# Mutations in a minibinder against ribonuclease P protein

The target is the protein component of bacterial ribonuclease P.

Target sequence: MPDALQARLTLGRDKRLLKRGEFARIKTEGRRLVRGCLVVNWMVCPDSAVSRLGAITSKAIGNAIKRSRARRLMREVFRHHQHEFTQPIELVLIARRSINEKDFQQVERTFLKLMSEAGVLAAREE

Starting binder sequence: MSEEEFREMVEELRKKSPLLAESLAAGKISEELARTIVAIYLKALKEGESEEEAMAAMEGEIAWHGAEVRMQKLENGEDEEDEEDLEEFQ

A model of the two together, with the target as the first chain:
Amino acid sequence: MPDALQARLTLGRDKRLLKRGEFARIKTEGRRLVRGCLVVNWMVCPDSAVSRLGAITSKAIGNAIKRSRARRLMREVFRHHQHEFTQPIELVLIARRSINEKDFQQVERTFLKLMSEAGVLAAREE
Amino acid sequence: MSEEEFREMVEELRKKSPLLAESLAAGKISEELARTIVAIYLKALKEGESEEEAMAAMEGEIAWHGAEVRMQKLENGEDEEDEEDLEEFQ
Repeated sequence: MPDALQARLTLGRDKRLLKRGEFARIKTEGRRLVRGCLVVNWMVCPDSAVSRLGAITSKAIGNAIKRSRARRLMREVFRHHQHEFTQPIELVLIARRSINEKDFQQVERTFLKLMSEAGVLAAREE
Repeated sequence: MSEEEFREMVEELRKKSPLLAESLAAGKISEELARTIVAIYLKALKEGESEEEAMAAMEGEIAWHGAEVRMQKLENGEDEEDEEDLEEFQ
């Protein structure tokens, strides 16, 4: 079971939003919430086998190293919690510049607050 | 809103948002986009959101626009790439 759990926590291509049409659908048909260093757009996709993530950064974040770090943080947070949603969702995370001043735990806390506000987290009462 | 009020709003937001300032300086904000982001900001405030939340909504829209342009360029095979590396991790 450890190998299966580890495989469930990876972010292969089937768990990434890669196409412009996929992003456009989420923007037009989905919902948006904002908090701190993150903007999130999402929609519930009950027919999907897995939840999927797209990450957006801009040059205002900084150089390529800073943008890559921002995307890594957003992907890691999603990877850790991807199985805690009530239904499969398609999620776009957008980093604001202030993410440069946040560690993983701070980004994670912000993410979980956003997902709780969106009403898409499964109960954590065990 | 009048044209003068619109220009004043854009200038005030530019002072508060590094993303908007950078995007304007790079020529990436069309008149149409500028009106859209101001409308998003003001709508958020009218709905009772904080200024920080309204700024985040505006910045989200700017970032979305940039991402759409980059994806369009990739689909067209154009040479410009701002954040098109697929391997962000080593």

All structures and binding effects described here are computed predictions, not measurements.

## Trial 1: E59Q/D82S

Binder E59 and D82 form salt bridges with target R96 and K59, respectively. Modeling suggests that E59Q/D82S greatly loosens binding relative to the starting design, the first incumbent. No reliable pose emerges, possibly because two attractions to a basic surface disappear together.

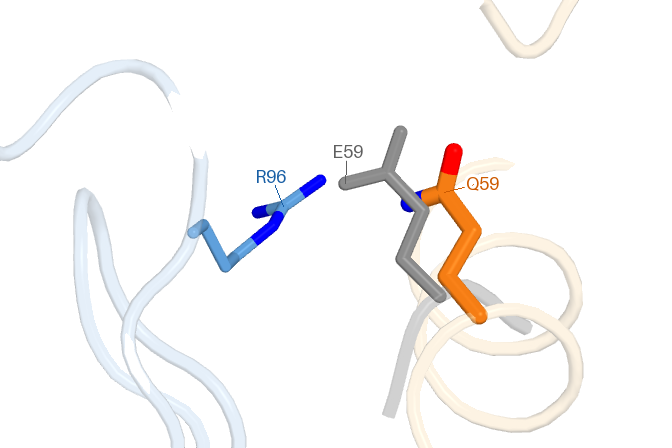
E59Q beside target R96, with the old side chain gray, the new one orange and target residues blue. These views use one predicted model apiece and draw its polar contacts as dashes; only those that persist from model to model count as bonds in the text.

## Trial 2: A56F/M71A

Binder A56 rests against target V34 and R96, and binder M71 against target R20 and F23. With A56F/M71A, predicted affinity worsens sharply. The binder's placement is uncertain, so contacts cannot show which mutation is responsible.

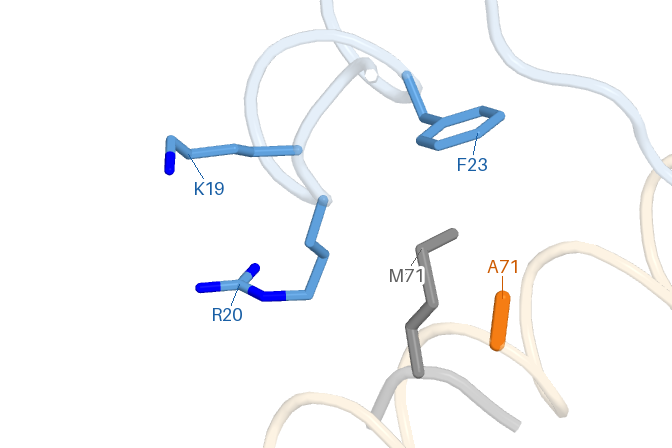
M71A with target K19, R20 and F23.

## Trial 3: A57Q/E59W

Binder A57 grazes target R32 and V34, while E59 pairs with target R96. For this binder, A57Q/E59W is predicted to hinder binding. Q57 finds no stable partner, and W59 meets target A60 in a shifted pose. Lost contacts with target V34 and R96 may explain the decline.

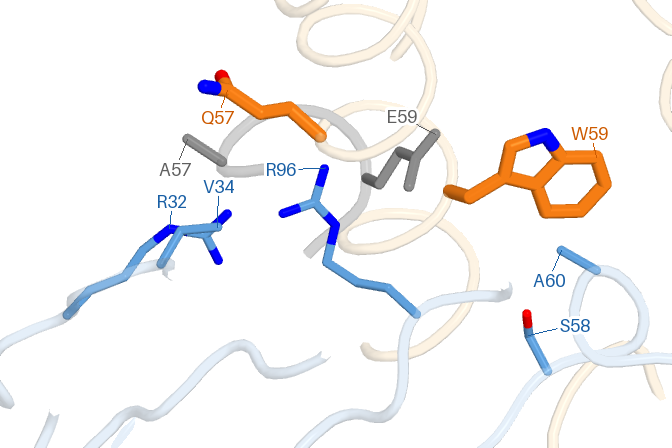
A57Q/E59W with target R32, V34, S58, A60 and R96.

## Trial 4: M71A

This mutation shortens the binder methionine that covers target R20 and F23. The modeled complex suggests that M71A loosens binding. A71 only brushes target R20, and binder E68 gains a salt bridge to target K27. Leaving the F23 patch without replacement cover is the likely cost. The larger drop in trial 2 suggests that A56F adds its own penalty.

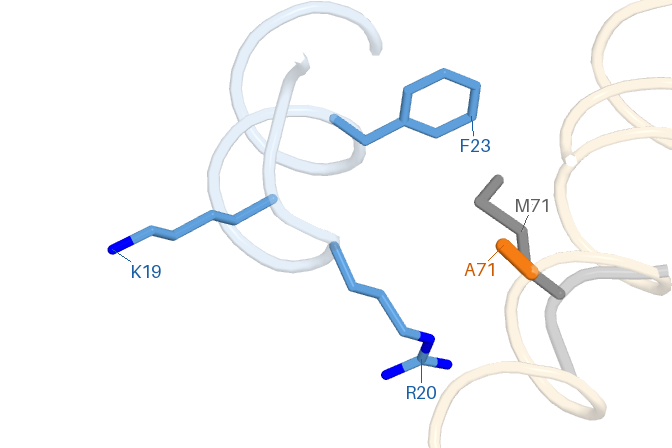
M71A with target K19, R20 and F23.

## Trial 5: E88D

E88, in the binder's C-terminal tail, forms a salt bridge with target R71. With E88D, predicted affinity improves, and the variant becomes the incumbent. D88 pairs with target R16 and R75, binder E87 takes over target R71, and binder F89 reaches target K19. The shorter acid appears to let the tail engage more arginines.

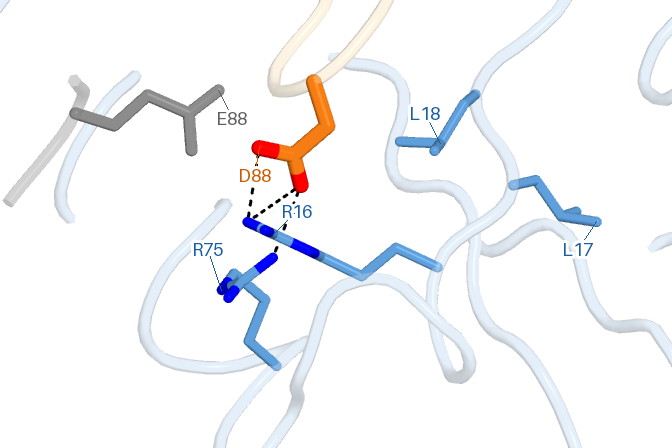
E88D with target R16, L17, L18 and R75, the old binder superimposed on the new pose.

## Trial 6: A56F/E87R

Binder A56 touches target V34 and R96, and E87 pairs with target R71 and R75. A56F/E87R is expected to hinder binding severely. No dependable pose results. Crowding at position 56 and repulsion between arginines are both plausible causes.

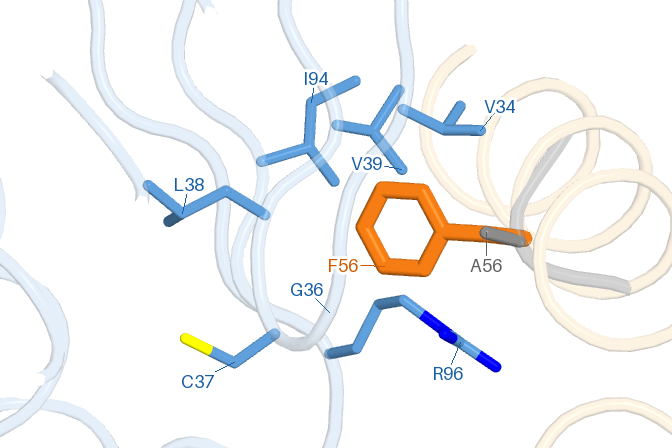
A56F with target V34, G36, C37, L38, V39, I94 and R96, the variant superimposed on the earlier design's pose.

## Trial 7: A57L/W64M

Binder A57 scarcely reaches target R32 and V34. Binder W64 lies against target F23, K27, I56, V92 and I94 and hydrogen-bonds to N41. Modeling suggests that A57L/W64M tightens binding, and both mutations are carried forward.

L57 contacts target strand residues R32, L33 and V34, while M64 retains target F23, K27, N41 and I94. Binder I40 also meets target R32. Better nonpolar packing along the strand may outweigh the salt bridges lost by binder E59 and E61, although neither mutation is tested alone.

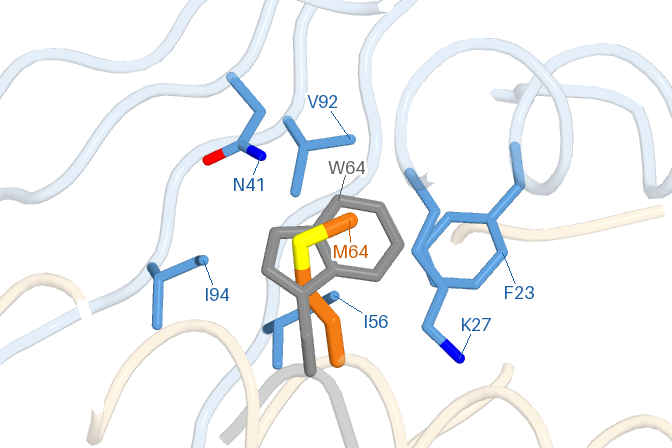
W64M with target F23, K27, N41, I56, V92 and I94.

## Trial 8: E68M/M71A

Binder E68 pairs with target K27, and M71 touches target F23. With E68M/M71A, computed affinity improves, and both mutations join the incumbent.

The pose shifts: M68 lies across target helix residues R20, F23, A24 and K27, and A71 fits against target K19, R20 and F23. Since M71A alone is unfavorable in trial 4, M68 plausibly supplies the missing nonpolar cover, though the rest of the binder has also changed.

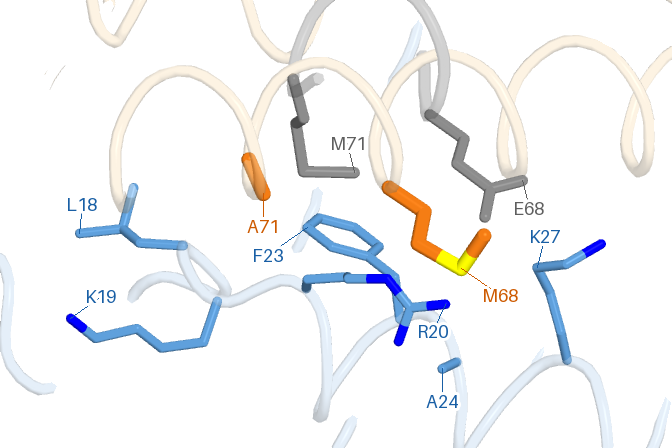
E68M/M71A with target L18, K19, R20, F23, A24 and K27.

## Trial 9: E49W/F89T

Binder E49 grazes target V34. Binder F89 rests on target S58 and makes backbone hydrogen bonds with T57 and K59. E49W/F89T is predicted to be roughly binding-neutral, so the incumbent stands. W49 contacts target L33 and V34, while T89 holds only target T57. A gain at one site may offset a loss at the other.

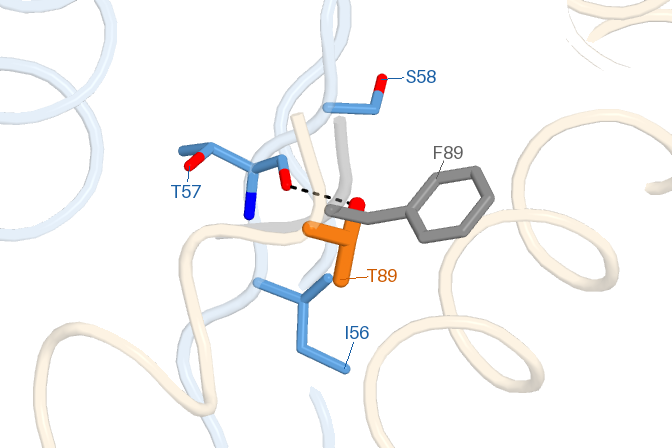
F89T with target I56, T57 and S58.

## Trial 10: E61A

Binder E61 forms salt bridges with target K27 and R32. The modeled complex suggests that E61A leaves binding about the same, and it is not kept. A61 makes only marginal contact with K27. The bridges may contribute little because pairing charges also costs them favorable interactions with water.

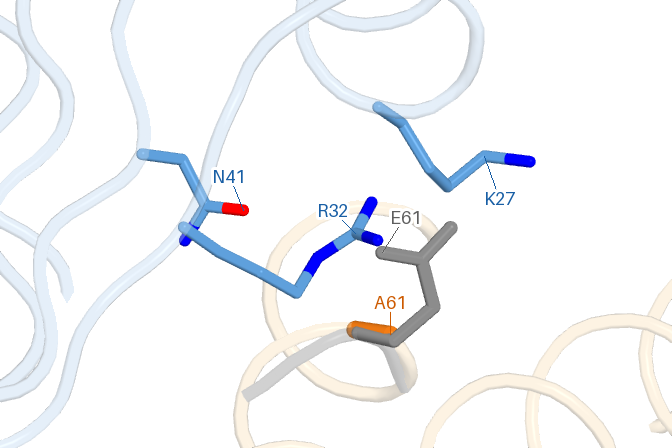
E61A with target K27, R32 and N41.

## Trial 11: A56M/E83Y

Binder A56 touches target R96, while E83 pairs with target R13 and R16 and contacts L18. With A56M/E83Y, predicted affinity worsens. M56 reaches target V34, R35, V39 and R96, but Y83 has no lasting contact. The lost tail anchor, the bulk at position 56, or both may be responsible.

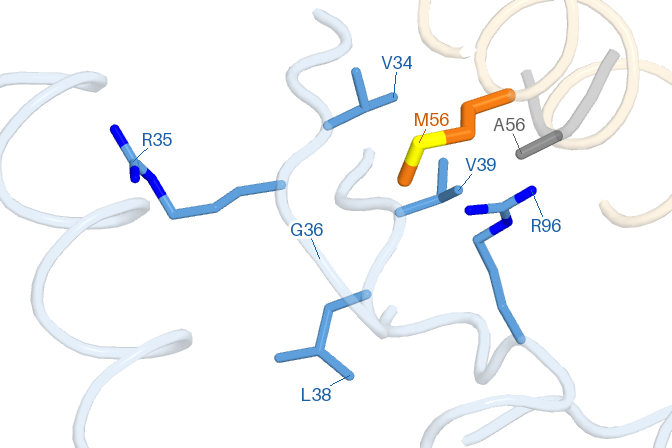
A56M with target V34, R35, G36, L38, V39 and R96.

## Trial 12: A67L/Q72M

Binder A67 contacts target F23, and Q72 hydrogen-bonds to target R20. A67L/Q72M is expected to hinder binding. L67 adds target I56, while M72 stays against R20 without the hydrogen bond. That loss may contribute, as may the separation of binder I40 and M64 from target R32 and I26.

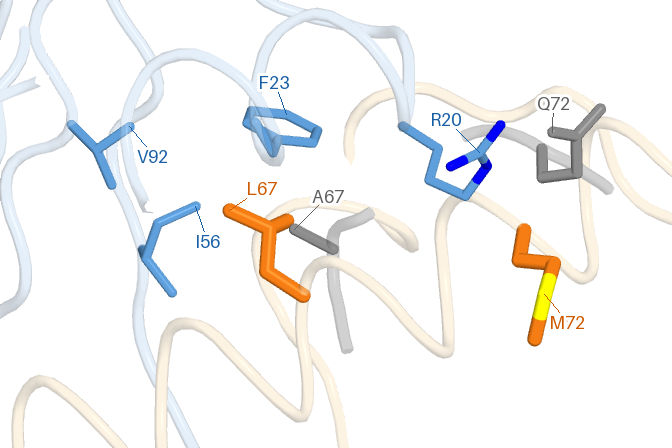
A67L/Q72M with target R20, F23, I56 and V92.

## Trial 13: A63S

Binder A63 lightly touches target I56. Modeling suggests that A63S loosens binding relative to the incumbent. S63 meets target I94, while binder E83 and E87 lose salt bridges to target R13 and R16, respectively. A hydroxyl probably suits this nonpolar patch poorly, though the local contacts do not explain the changes in the tail.

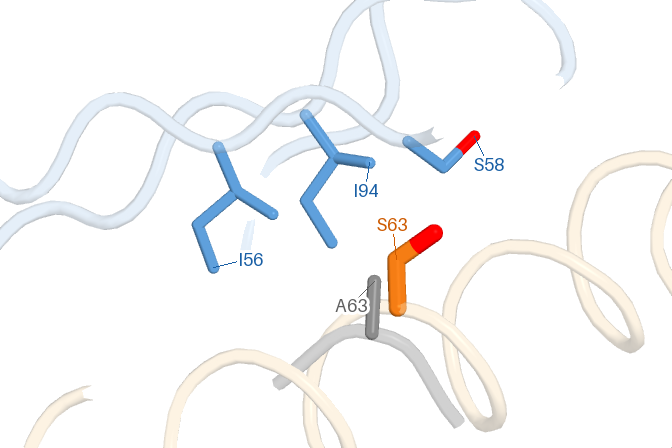
A63S with target I56, S58 and I94.

## Trial 14: E53R/M64V

Binder E53 rests on target V34, and M64 sits among target F23, I26, K27, N41 and V92. With E53R/M64V, computed affinity falls steeply. In a shifted pose, R53 hydrogen-bonds to the V34 backbone, and V64 retains only F23 and K27. Valine is probably too short for the pocket, and added positive charge may also be costly near this basic target.

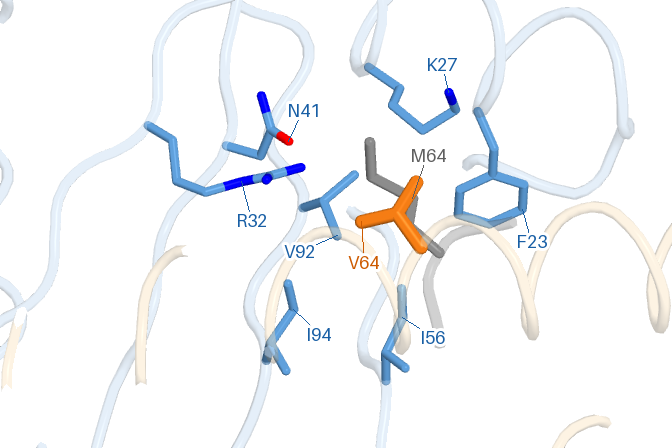
M64V with target F23, K27, R32, N41, I56, V92 and I94.

## Trial 15: E52Q/F89Y

Binder E52 just reaches target R96, and F89 runs alongside target T57, S58 and K59. E52Q/F89Y is predicted to be about neutral for binding and is not adopted. Both new residues keep the old contacts, consistent with a peripheral role for position 52 and backbone pairing at position 89.

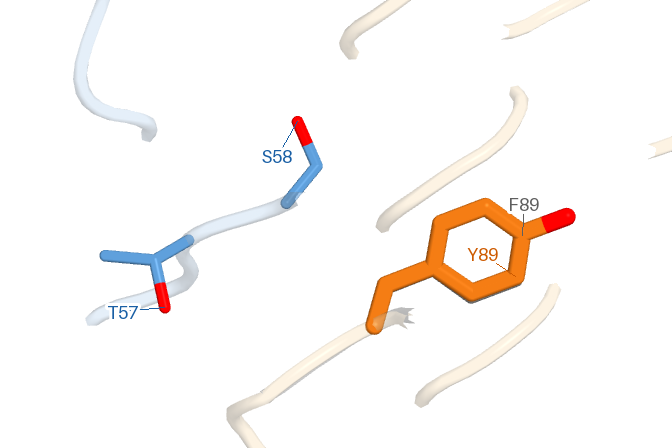
F89Y with target T57 and S58.

## Trial 16: A56I

Binder A56 lies against target R96. The modeled complex suggests that A56I greatly loosens binding. The isoleucine still touches R96, but binder I40, E53 and M64 lose target R32, V34 and I26, respectively. The larger side chain may keep the binder helix from seating closely.

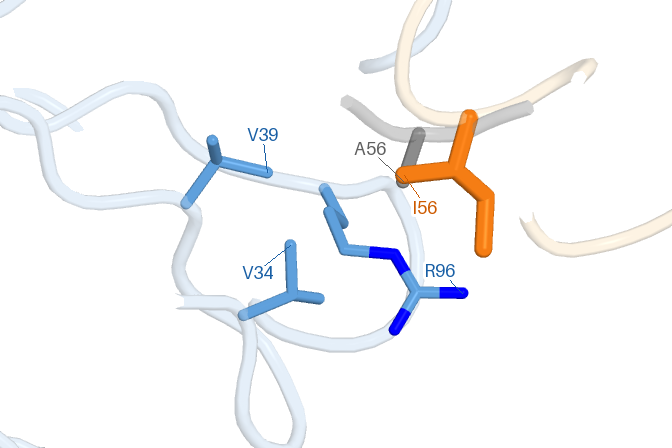
A56I with target V34, V39 and R96.

## Trial 17: I40Q

I40, on the binder's third helix, leans on target R32. With I40Q, predicted affinity worsens. Q40 hardly reaches R32, and binder M64 and E84 lose target I26 and R71. Isoleucine probably suits the nonpolar stem of the arginine better than glutamine does.

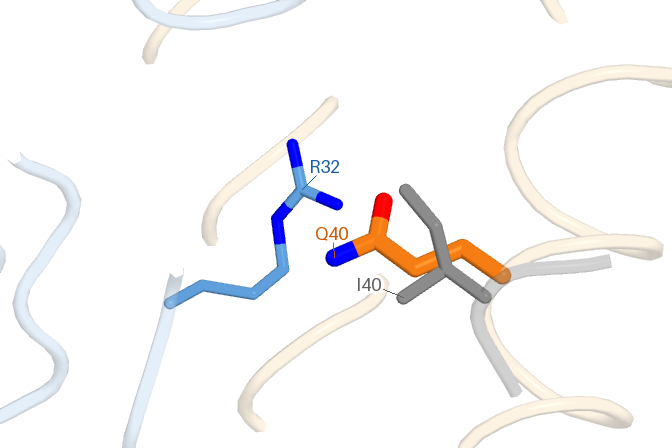
I40Q with target R32.

## The final design

The best design is the incumbent from trial 8, carrying A57L/W64M/E68M/M71A/E88D. It is predicted to bind far better than the starting design, and its interface is modeled with confidence.

Final binder sequence: MSEEEFREMVEELRKKSPLLAESLAAGKISEELARTIVAIYLKALKEGESEEEAMALMEGEIAMHGAMVRAQKLENGEDEEDEEDLEDFQ

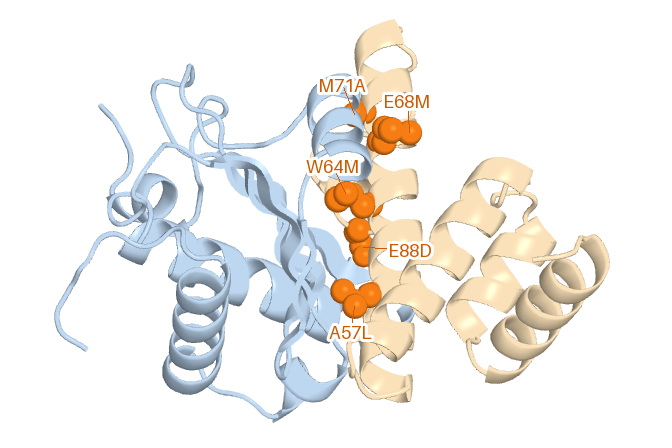
The final complex, with the target pale blue, the binder pale orange and side chains that differ from the start as orange spheres.

## What this target wants from a binder

The predictions favor a helix with a closely fitted nonpolar face. Binder L57 covers target L33 and V34, M64 reaches the pocket around target F23, I26 and V92, and M68 with a small A71 covers the target helix around R20 and F23. These mutations arrive in pairs, so their individual shares are uncertain. Nearby, a nonpolar binder residue at position 40 is preferred against target R32.

They also favor an acidic tail. Binder E83, E84, E87 and D88 together engage target R13, R16, R67, R71 and R75, with aspartate preferred to glutamate at position 88. Binder position 89 pairs with the target through its backbone and appears tolerant of substitution, while the salt bridges of binder E61 seem dispensable.

The predictions argue against enlarging binder A56, since every variant that does so fares worse. They also disfavor polar replacements at binder positions 40 and 63, and shortening position 71 without other cover for target F23. On the weaker evidence of paired mutations, they favor keeping a long side chain at binder position 64, the A67 and Q72 combination, and the acids of the tail.